# An antibody Fv against ThiS

The site on ThiS, a thiamine biosynthesis protein from the Bacteroidota/Chlorobiota group, posed a mixed chemical problem. Hydrophobic side chains lay among acids, lysines and exposed backbone, so a binder had to cover a greasy surface without stranding the polar groups around it. Every structure and binding effect described here was computed, not measured.

The target sequence: MNIKINGEILELNEKTNLSEFVTHRLNGKEPRGIAVALNDMIIPKSKWNETILSENDNVEIVHAVQGG

The starting Fv: VH: EVQLQQSGPVLVKPGASVKISCKASGYTFTSSILHWVRQSNGKSLEWIGRINPGNGETSYKHNFKDKASLTVDKSSSTAYMELHSLTSEDSAVYYCARFLLGYWGQGTTLTVSS VL: QAVVTQESALTTSPGETVTLTCRSSTGAITEDDNVNWVQEKPDHLFTGLIAGTSFRLPGVPARFSGSLIGDKAALTITGAQTEDEAIYFCALATPDTIVFGGGTKLTVL

Folding the sequences together gives this model.
């Protein structure tokens, strides 16, 4: 299935939730200080495991200012 | 840096139409939904609608369905809002915004004068 | 159909902690809701502060934080500065619409 991530088309071969997707995008790094919008709605981190990506979903990831 | 640069102030007569532009820079234009919002009398904010720049799909608040028409030009990274059949009640400052309401244009003042 | 309600005005002093609230007429605001906070400074300068209830946007000073307090969304300014004198709007976002509160005028004296 195809989704859009920060304006780029990405093909996913398997059912994927937001938690798995973000972990893969960050190469396993801590997802500290990011916001994830799915189809123009911010999805809180507590909901990432239950949020399944679908065909033509638009995902936008934004990094916040980090405290040290 | 993300910037949304809007067209200048407009003075028109009742019944006219106007087209306001919002030029985006500093990000991939098709990555975010663009919203349009107005502020009347320097007080209340009203959401007008949104457009997906990737495919041109629009959604409008019910009371703006016949008032506003949203379009985009991907080649110039510019969004447009056309406002129709203007009355004095449409006098306001109009804004484009992205990432929900995280980043705003500078506003376009519309004055509808009888 | 939701009405979003905010304090009309609040006064604080430099260095004080102040909390602005945002209430929905349709019920409690929960972690399932999206609440954005936006600052309006003189001459129509709008800047997003908080997205998705608690996410501080890039470039926003750390003294700004968003949270849920009871049934309301809240914007807290810890150590207010004179430059924070502004109007603050909350916006309740759904997939179909965005509803703004009336705005809180914050005075810092």
């Amino acid at each position: 299935m195809n989704i859009k991530i920060n304006g780029e088309i990405l093909e996913l071969n398997e059912k994927t939730n937001l938690s798995e997707f973000v972990t893969h995008r960050l190469n396993g790094k801590e997802p500290r200080g990011i916001a994830v919008a799915l189809n123009d709605m911010i999805i809180p981190k507590s909901k990432w495991n239950e949020t399944i990506l679908s065909e033509n979903d638009n995902v936008e990831i934004v990094h916040a200012v980090q405290g040290g | 840096e993300v910037q949304l640069q809007q067209s200048g102030p407009v003075l028109v007569k009742p019944g006219a139409s106007v087209k306001i532009s919002c030029k985006a820079s500093g990000y991939t234009f098709t990555s975010s939904i663009l919203h349009w919002v107005r502020q009347s009398n320097g007080k209340s904010l009203e959401w007008i609608g949104r457009i997906n720049p990737g495919n041109g799909e629009t959604s409008y608040k019910h009371n703006f369905k016949d008032k506003a028409s949203l379009t985009v030009d991907k080649s110039s990274s510019t969004a447009y809002m056309e406002l129709h059949s203007l009355t004095s009640e449409d006098s306001a400052v109009y804004y484009c915004a992205r990432f929900l309401l995280g980043y705003w244009g500078q506003g376009t003042t519309l004055t509808v004068s009888s | 159909q939701a009405v979003v309600t905010q304090e009309s005005a609040l006064t604080t002093s430099p260095g004080e902690t102040v909390t602005l609230t945002c209430r929905s007429s349709t019920g409690a605001i929960t972690e399932d809701d999206n609440v954005n906070w936006v600052q309006e400074k003189p001459d129509h300068l709008f800047t997003g502060l908080i997205a998705g209830t608690s996410f501080r946007l890039p470039g926003v000073p750390a003294r700004f934080s968003g949270s849920l307090i009871g049934d309301k969304a809240a914007l807290t300014i810890t150590g207010a500065q004179t430059e924070d004198e502004a109007i603050y709007f909350c916006a309740l976002a759904t997939p179909d619409t965005i509803v703004f509160g009336g705005g809180t005028k914050l005075t810092v004296l």

Numbering runs sequentially along each chain. Antibody residues are marked VH or VL, and unmarked residues belong to ThiS. Each candidate was made from the incumbent, the best design so far, and its swaps were kept only where stated.

## VH CDR1 and the Met41–Ile42 patch

The first candidate carried VH S31T, at a serine that rested against Asn6. Predicted affinity stayed about the same. The threonine leaned on Gly7 and its backbone hydrogen-bonded to Asn58, apparently an even trade.

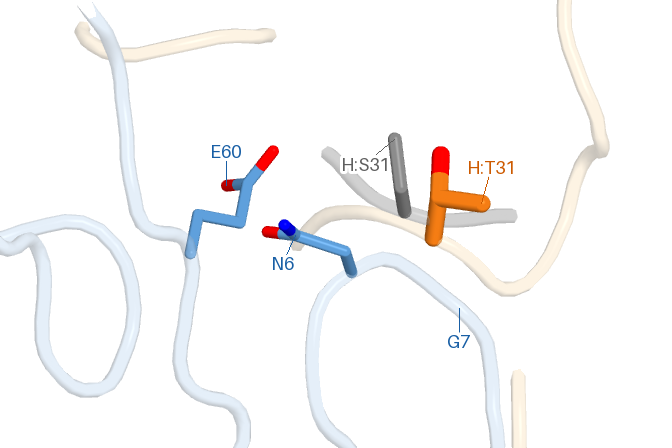
VH S31T near Asn6, Gly7 and Glu60, with the old side chain gray, the new one orange and target residues blue. Each close-up shows one of several predicted models, with close polar atoms joined by dashes; only those that persist from model to model count as bonds in the text.

Next came VL N34I + F55Y. The asparagine touched Met41 and Ile42 and hydrogen-bonded to the Ile42 backbone, while the phenylalanine covered Ala35, Val62 and Ala64. This candidate was predicted to associate far less readily than the incumbent and could not be placed reliably. Isoleucine's side chain cannot make that hydrogen bond, a possible cause, though the pair alone could not settle it.

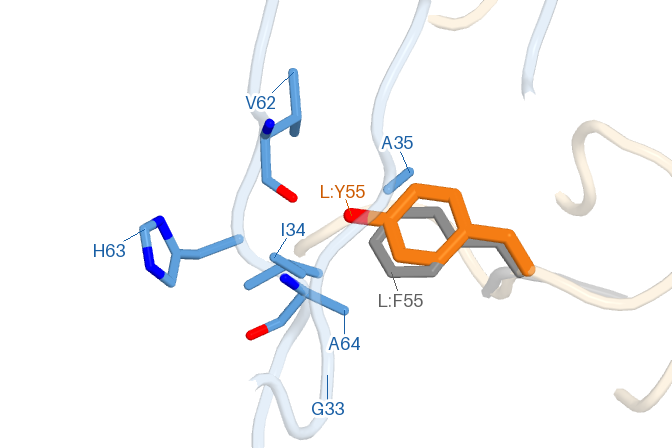
VL F55Y, laid onto the earlier pose, beside Ala35, Val62 and Ala64.

VH L100I + VL N34D changed the same asparagine and a leucine lying against Asp40 and Ile42. Modelled binding was weaker, with no dependable structure. Either the branch near the backbone or a charge where an amide had been might have fitted poorly.

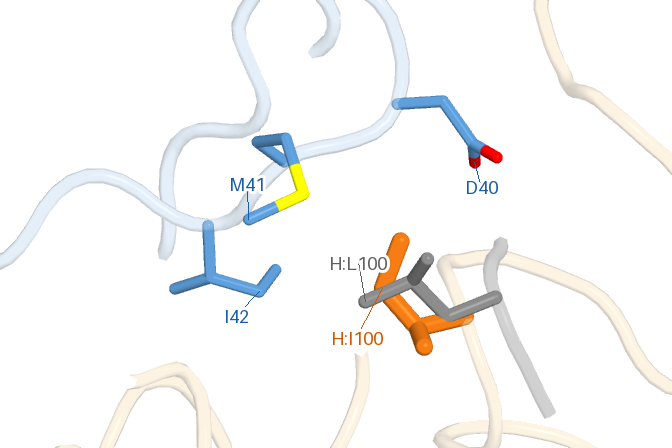
VH L100I beside Asp40, Met41 and Ile42.

## The polar rim and the neighboring hydrophobic surface

VH L34T + G54D replaced a leucine with no persistent target contact and a glycine that grazed Lys4. Predicted affinity was essentially unchanged. The threonine stayed out of contact, and the aspartate formed a salt bridge with Lys4. VH Phe99 lost its packing against Glu60, and VL Asn34 against Met41 and Ile42, perhaps cancelling any gain.

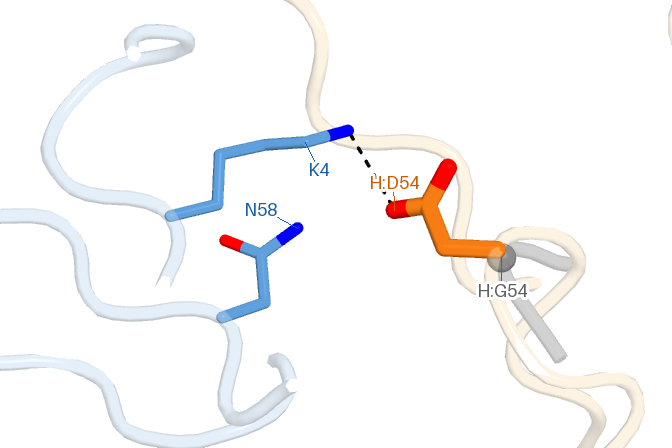
VH G54D near Lys4 and Asn58, with the old binder laid onto the new pose.

In VH S32F + VL P95G, the serine had hydrogen-bonded to Glu60 and the proline had rested on Met41. The candidate was expected to associate less readily, and its placement was uncertain. Losing the hydroxyl or loosening the VL loop could each have contributed.

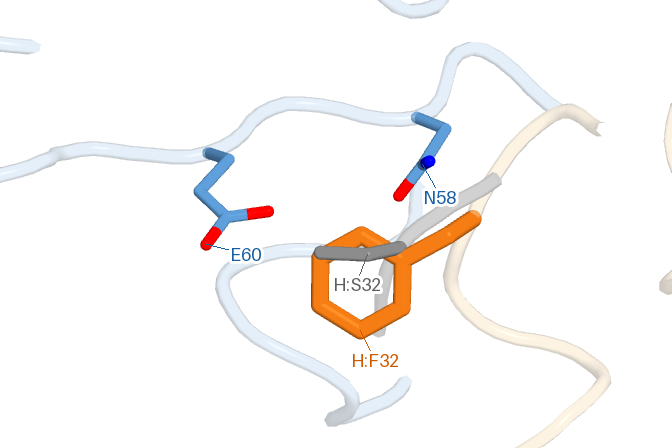
VH S32F beside Asn58 and Glu60.

VL N34F changed only the asparagine bonded to the Ile42 backbone. Computed binding was far weaker. No trustworthy pose emerged, but the loss belonged to this one swap, suggesting that the position needed a compact amide to meet the target's backbone.

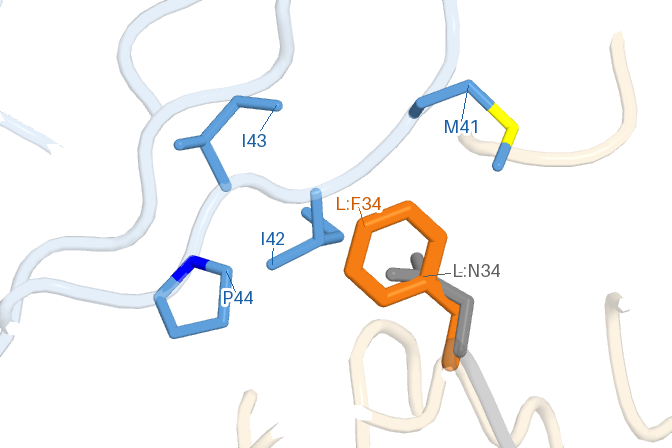
VL N34F beside Met41, Ile42, Ile43 and Pro44.

VH G54S + F99P altered the glycine near Lys4 and a phenylalanine lying across Glu60 and Val62. Predicted affinity fell, and the complex was poorly defined. Proline may have removed packing and constrained VH CDR3, although the serine's share was unknown.

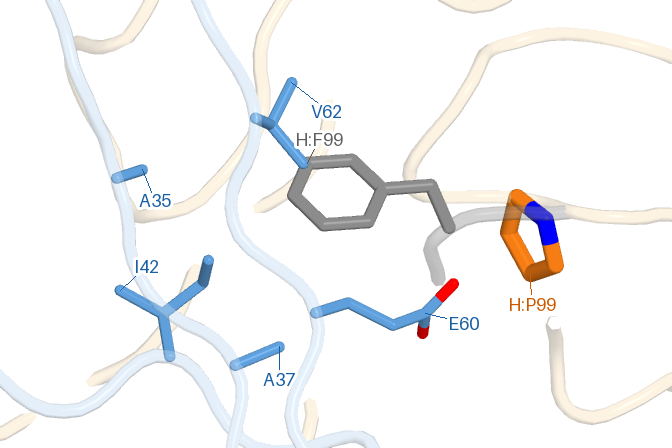
VH F99P near Ile42, Glu60 and Val62.

## The CDR2 loops and their neighbors

VL F55Y then appeared alone, adding a hydroxyl to the ring over Ala35, Val62 and Ala64. This candidate was predicted to associate more readily and became the incumbent. The tyrosine kept Ala35 and Ala64 and exchanged Val62 for Ile42 and Gln66. VL Ser54 gained hydrogen bonds to Gln66 and the Gly67 backbone, and VH Asn52 gained one to Lys4. The more polar ring probably helped engage the target's C-terminal tail. The result also implicated VL N34I in the earlier pair's loss.

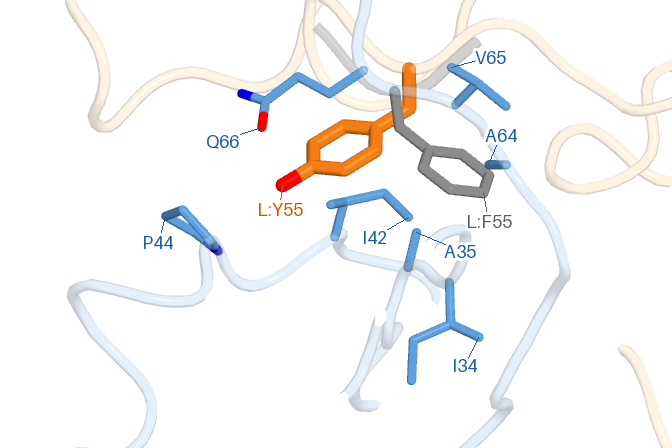
VL F55Y among Ala35, Ile42, Ala64 and Gln66.

VL N34V + Y55V replaced that tyrosine and the asparagine at Met41 and Ile42. Modelled binding was far weaker, without a reliable pose. Valines could supply neither the amide's hydrogen bond nor the ring's reach, and either absence might have mattered.

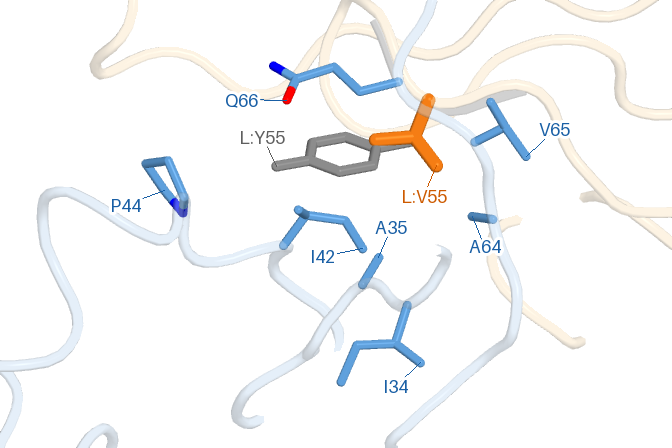
VL Y55V, laid onto the earlier pose, near Ala35, Ile42 and Gln66.

VH N52D + N55H changed two asparagines, the first hydrogen-bonded to Lys4 and the second without a lasting contact. Predicted affinity improved, and both swaps were kept. The aspartate made a salt bridge with Lys4, and the histidine settled against Asn56. Nearby, the VH Ser31 backbone bonded to Asn58, and VH Ile33 reached Asn39 and Asn58. Charge pairing and broader coverage were both plausible reasons, but neither swap was tested alone.

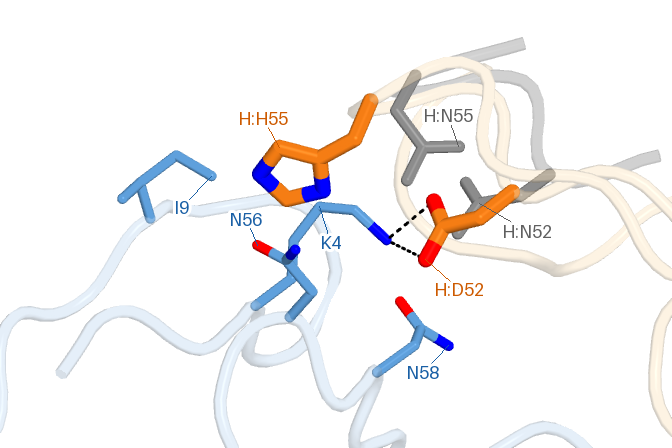
VH N52D + N55H near Lys4, Asn56 and Asn58.

VH H35F + VL Y55S replaced a histidine hydrogen-bonded to Asp40 and the tyrosine spanning Ala35, Ile42, Ala64 and Gln66. The candidate was expected to associate far less readily. Phenylalanine touched Asp40 without bonding to it, serine only brushed Ile42, Ala64 and Val65, and VH Ile33 left Asn58. An unsatisfied carboxylate, lost aromatic packing or both could explain the drop.

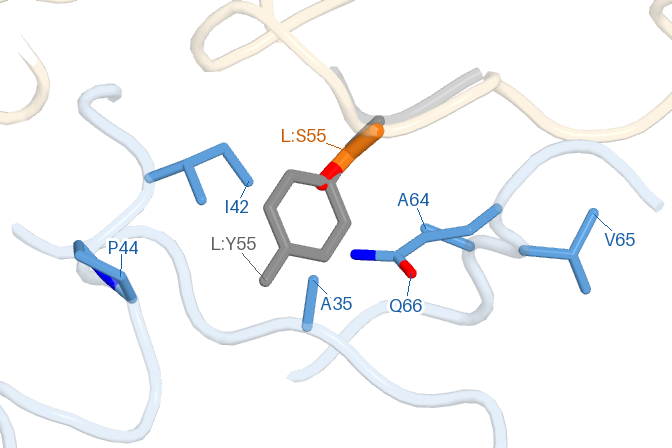
VL Y55S near Ile42, Ala64, Val65 and Gln66.

VH R50Q shortened an arginine that just reached Asn39. Candidate and incumbent were predicted to bind about equally. The glutamine made no consistent contact, while VH Leu100 picked up Ala37 and VH Ile33 lost Asn58. The arginine's charge seemed to contribute little.

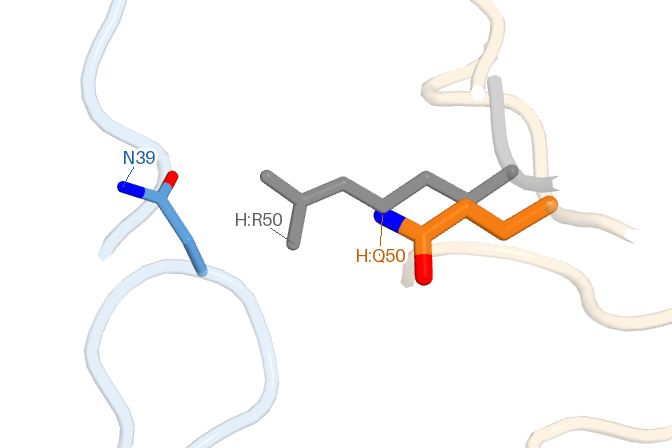
VH R50Q beside Asn39.

## Around the CDR3 loops

In VH T30I + F99Q, the threonine had bonded through its own backbone to Lys4 and through its hydroxyl to the Gly7 backbone, while the phenylalanine had covered Glu60 and Val62. Predicted affinity rose, making this the incumbent. Isoleucine retained the Lys4 bond and lay against Lys4 and Gly7. Glutamine kept Val62 and hydrogen-bonded to Glu60. VH Leu100 gained Ala37 and VL Pro58 gained Val62 and His63, though VH Ile33 lost Asn58. An amide probably suited the acid better than a phenyl ring had, but the isoleucine's packing may have mattered as much.

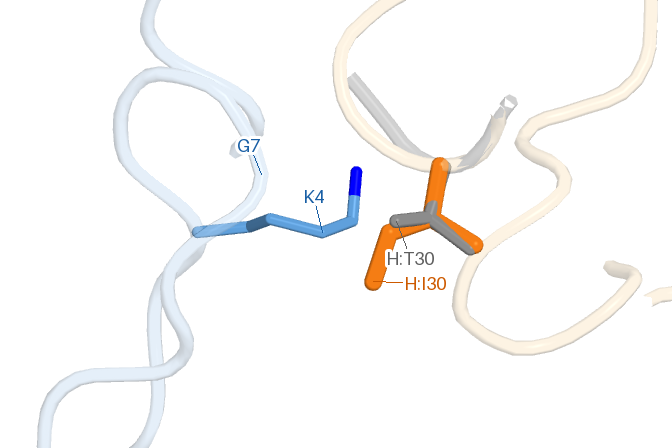
VH T30I beside Lys4 and Gly7.

VL I98T changed a residue with no regular target partner. The candidate was predicted to associate about as readily as the incumbent. The threonine also stayed clear of ThiS. VH Ile30 lost its backbone bond to Lys4, a change the local contacts did not explain.

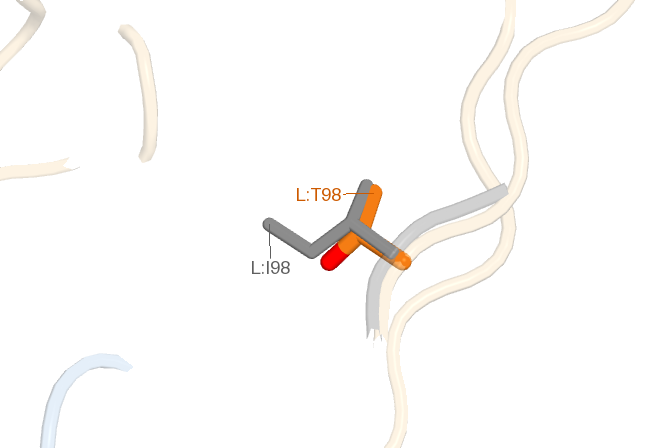
VL I98T, with no target residue close enough to draw.

VH L100Y enlarged the leucine nestled among Ala37, Asp40, Met41 and Ile42, whose backbone bonded to Asp40. Computed binding was far weaker. Tyrosine kept that bond and added one to Glu60, but gave up Met41 and Ile42. VL Tyr55 gained Val62, whereas VH Ile30 and VH Ser31 lost packing against Lys4, Gly7 and Asn6. The larger ring probably disturbed the seating of the Fv.

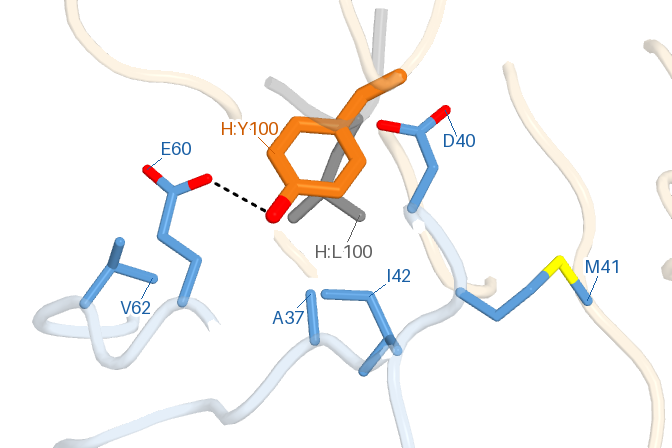
VH L100Y among Ala37, Asp40, Met41, Ile42 and Glu60.

VH L100K + VL L57H changed the same leucine and another that skimmed His63 and Ala64. Predicted affinity dropped sharply. Lysine formed salt bridges with Asp40 and Glu60 but lost Met41, and histidine found no stable partner. The VH Arg98 bridge to Glu60 disappeared, as did the VH Gln99 contact with Val62 and the VH Ile30 bond to Lys4. Burying a charge and competing with the arginine may have outweighed the new bridges, though the VL swap could have contributed.

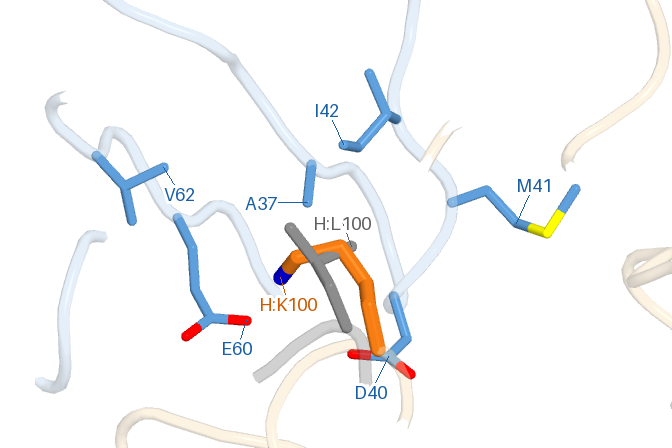
VH L100K among Ala37, Asp40, Ile42 and Glu60.

## The whole interface

The best design combined VH T30I + N52D + N55H + F99Q with VL F55Y. It was predicted to bind far better than the start, and its interface was modelled with confidence.

Its sequence: VH: EVQLQQSGPVLVKPGASVKISCKASGYTFISSILHWVRQSNGKSLEWIGRIDPGHGETSYKHNFKDKASLTVDKSSSTAYMELHSLTSEDSAVYYCARQLLGYWGQGTTLTVSS VL: QAVVTQESALTTSPGETVTLTCRSSTGAITEDDNVNWVQEKPDHLFTGLIAGTSYRLPGVPARFSGSLIGDKAALTITGAQTEDEAIYFCALATPDTIVFGGGTKLTVL

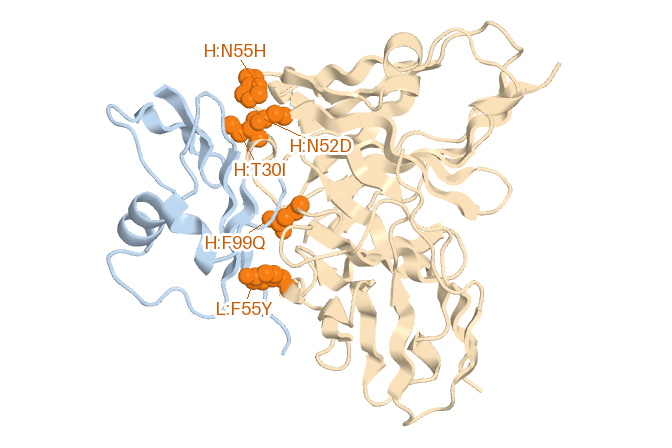
The final complex, with ThiS pale blue, the Fv pale orange and side chains that differ from the start as orange spheres.

At the hydrophobic center, the predictions favored leucine at VH 100 against Ala37, Met41 and Ile42, asparagine at VL 34 for the Ile42 backbone, and tyrosine at VL 55 reaching toward Gln66. For the charged residues, they favored polar partners: VH His35 for Asp40, VH Ser32, VH Arg98 and VH Gln99 for Glu60, and VH Asp52 for Lys4. VH Ile30 and VH His55 added packing at the rim. Support for these polar and rim choices came only from modelled contacts and paired swaps.

The predictions argued against hydrophobic or acidic residues at VL 34, small ones at VL 55, and aromatic or charged ones at VH 100, though some of that evidence also came from pairs. An extra hydrogen bond or salt bridge did not ensure better predicted binding when packing around Met41 and Ile42 was lost with it.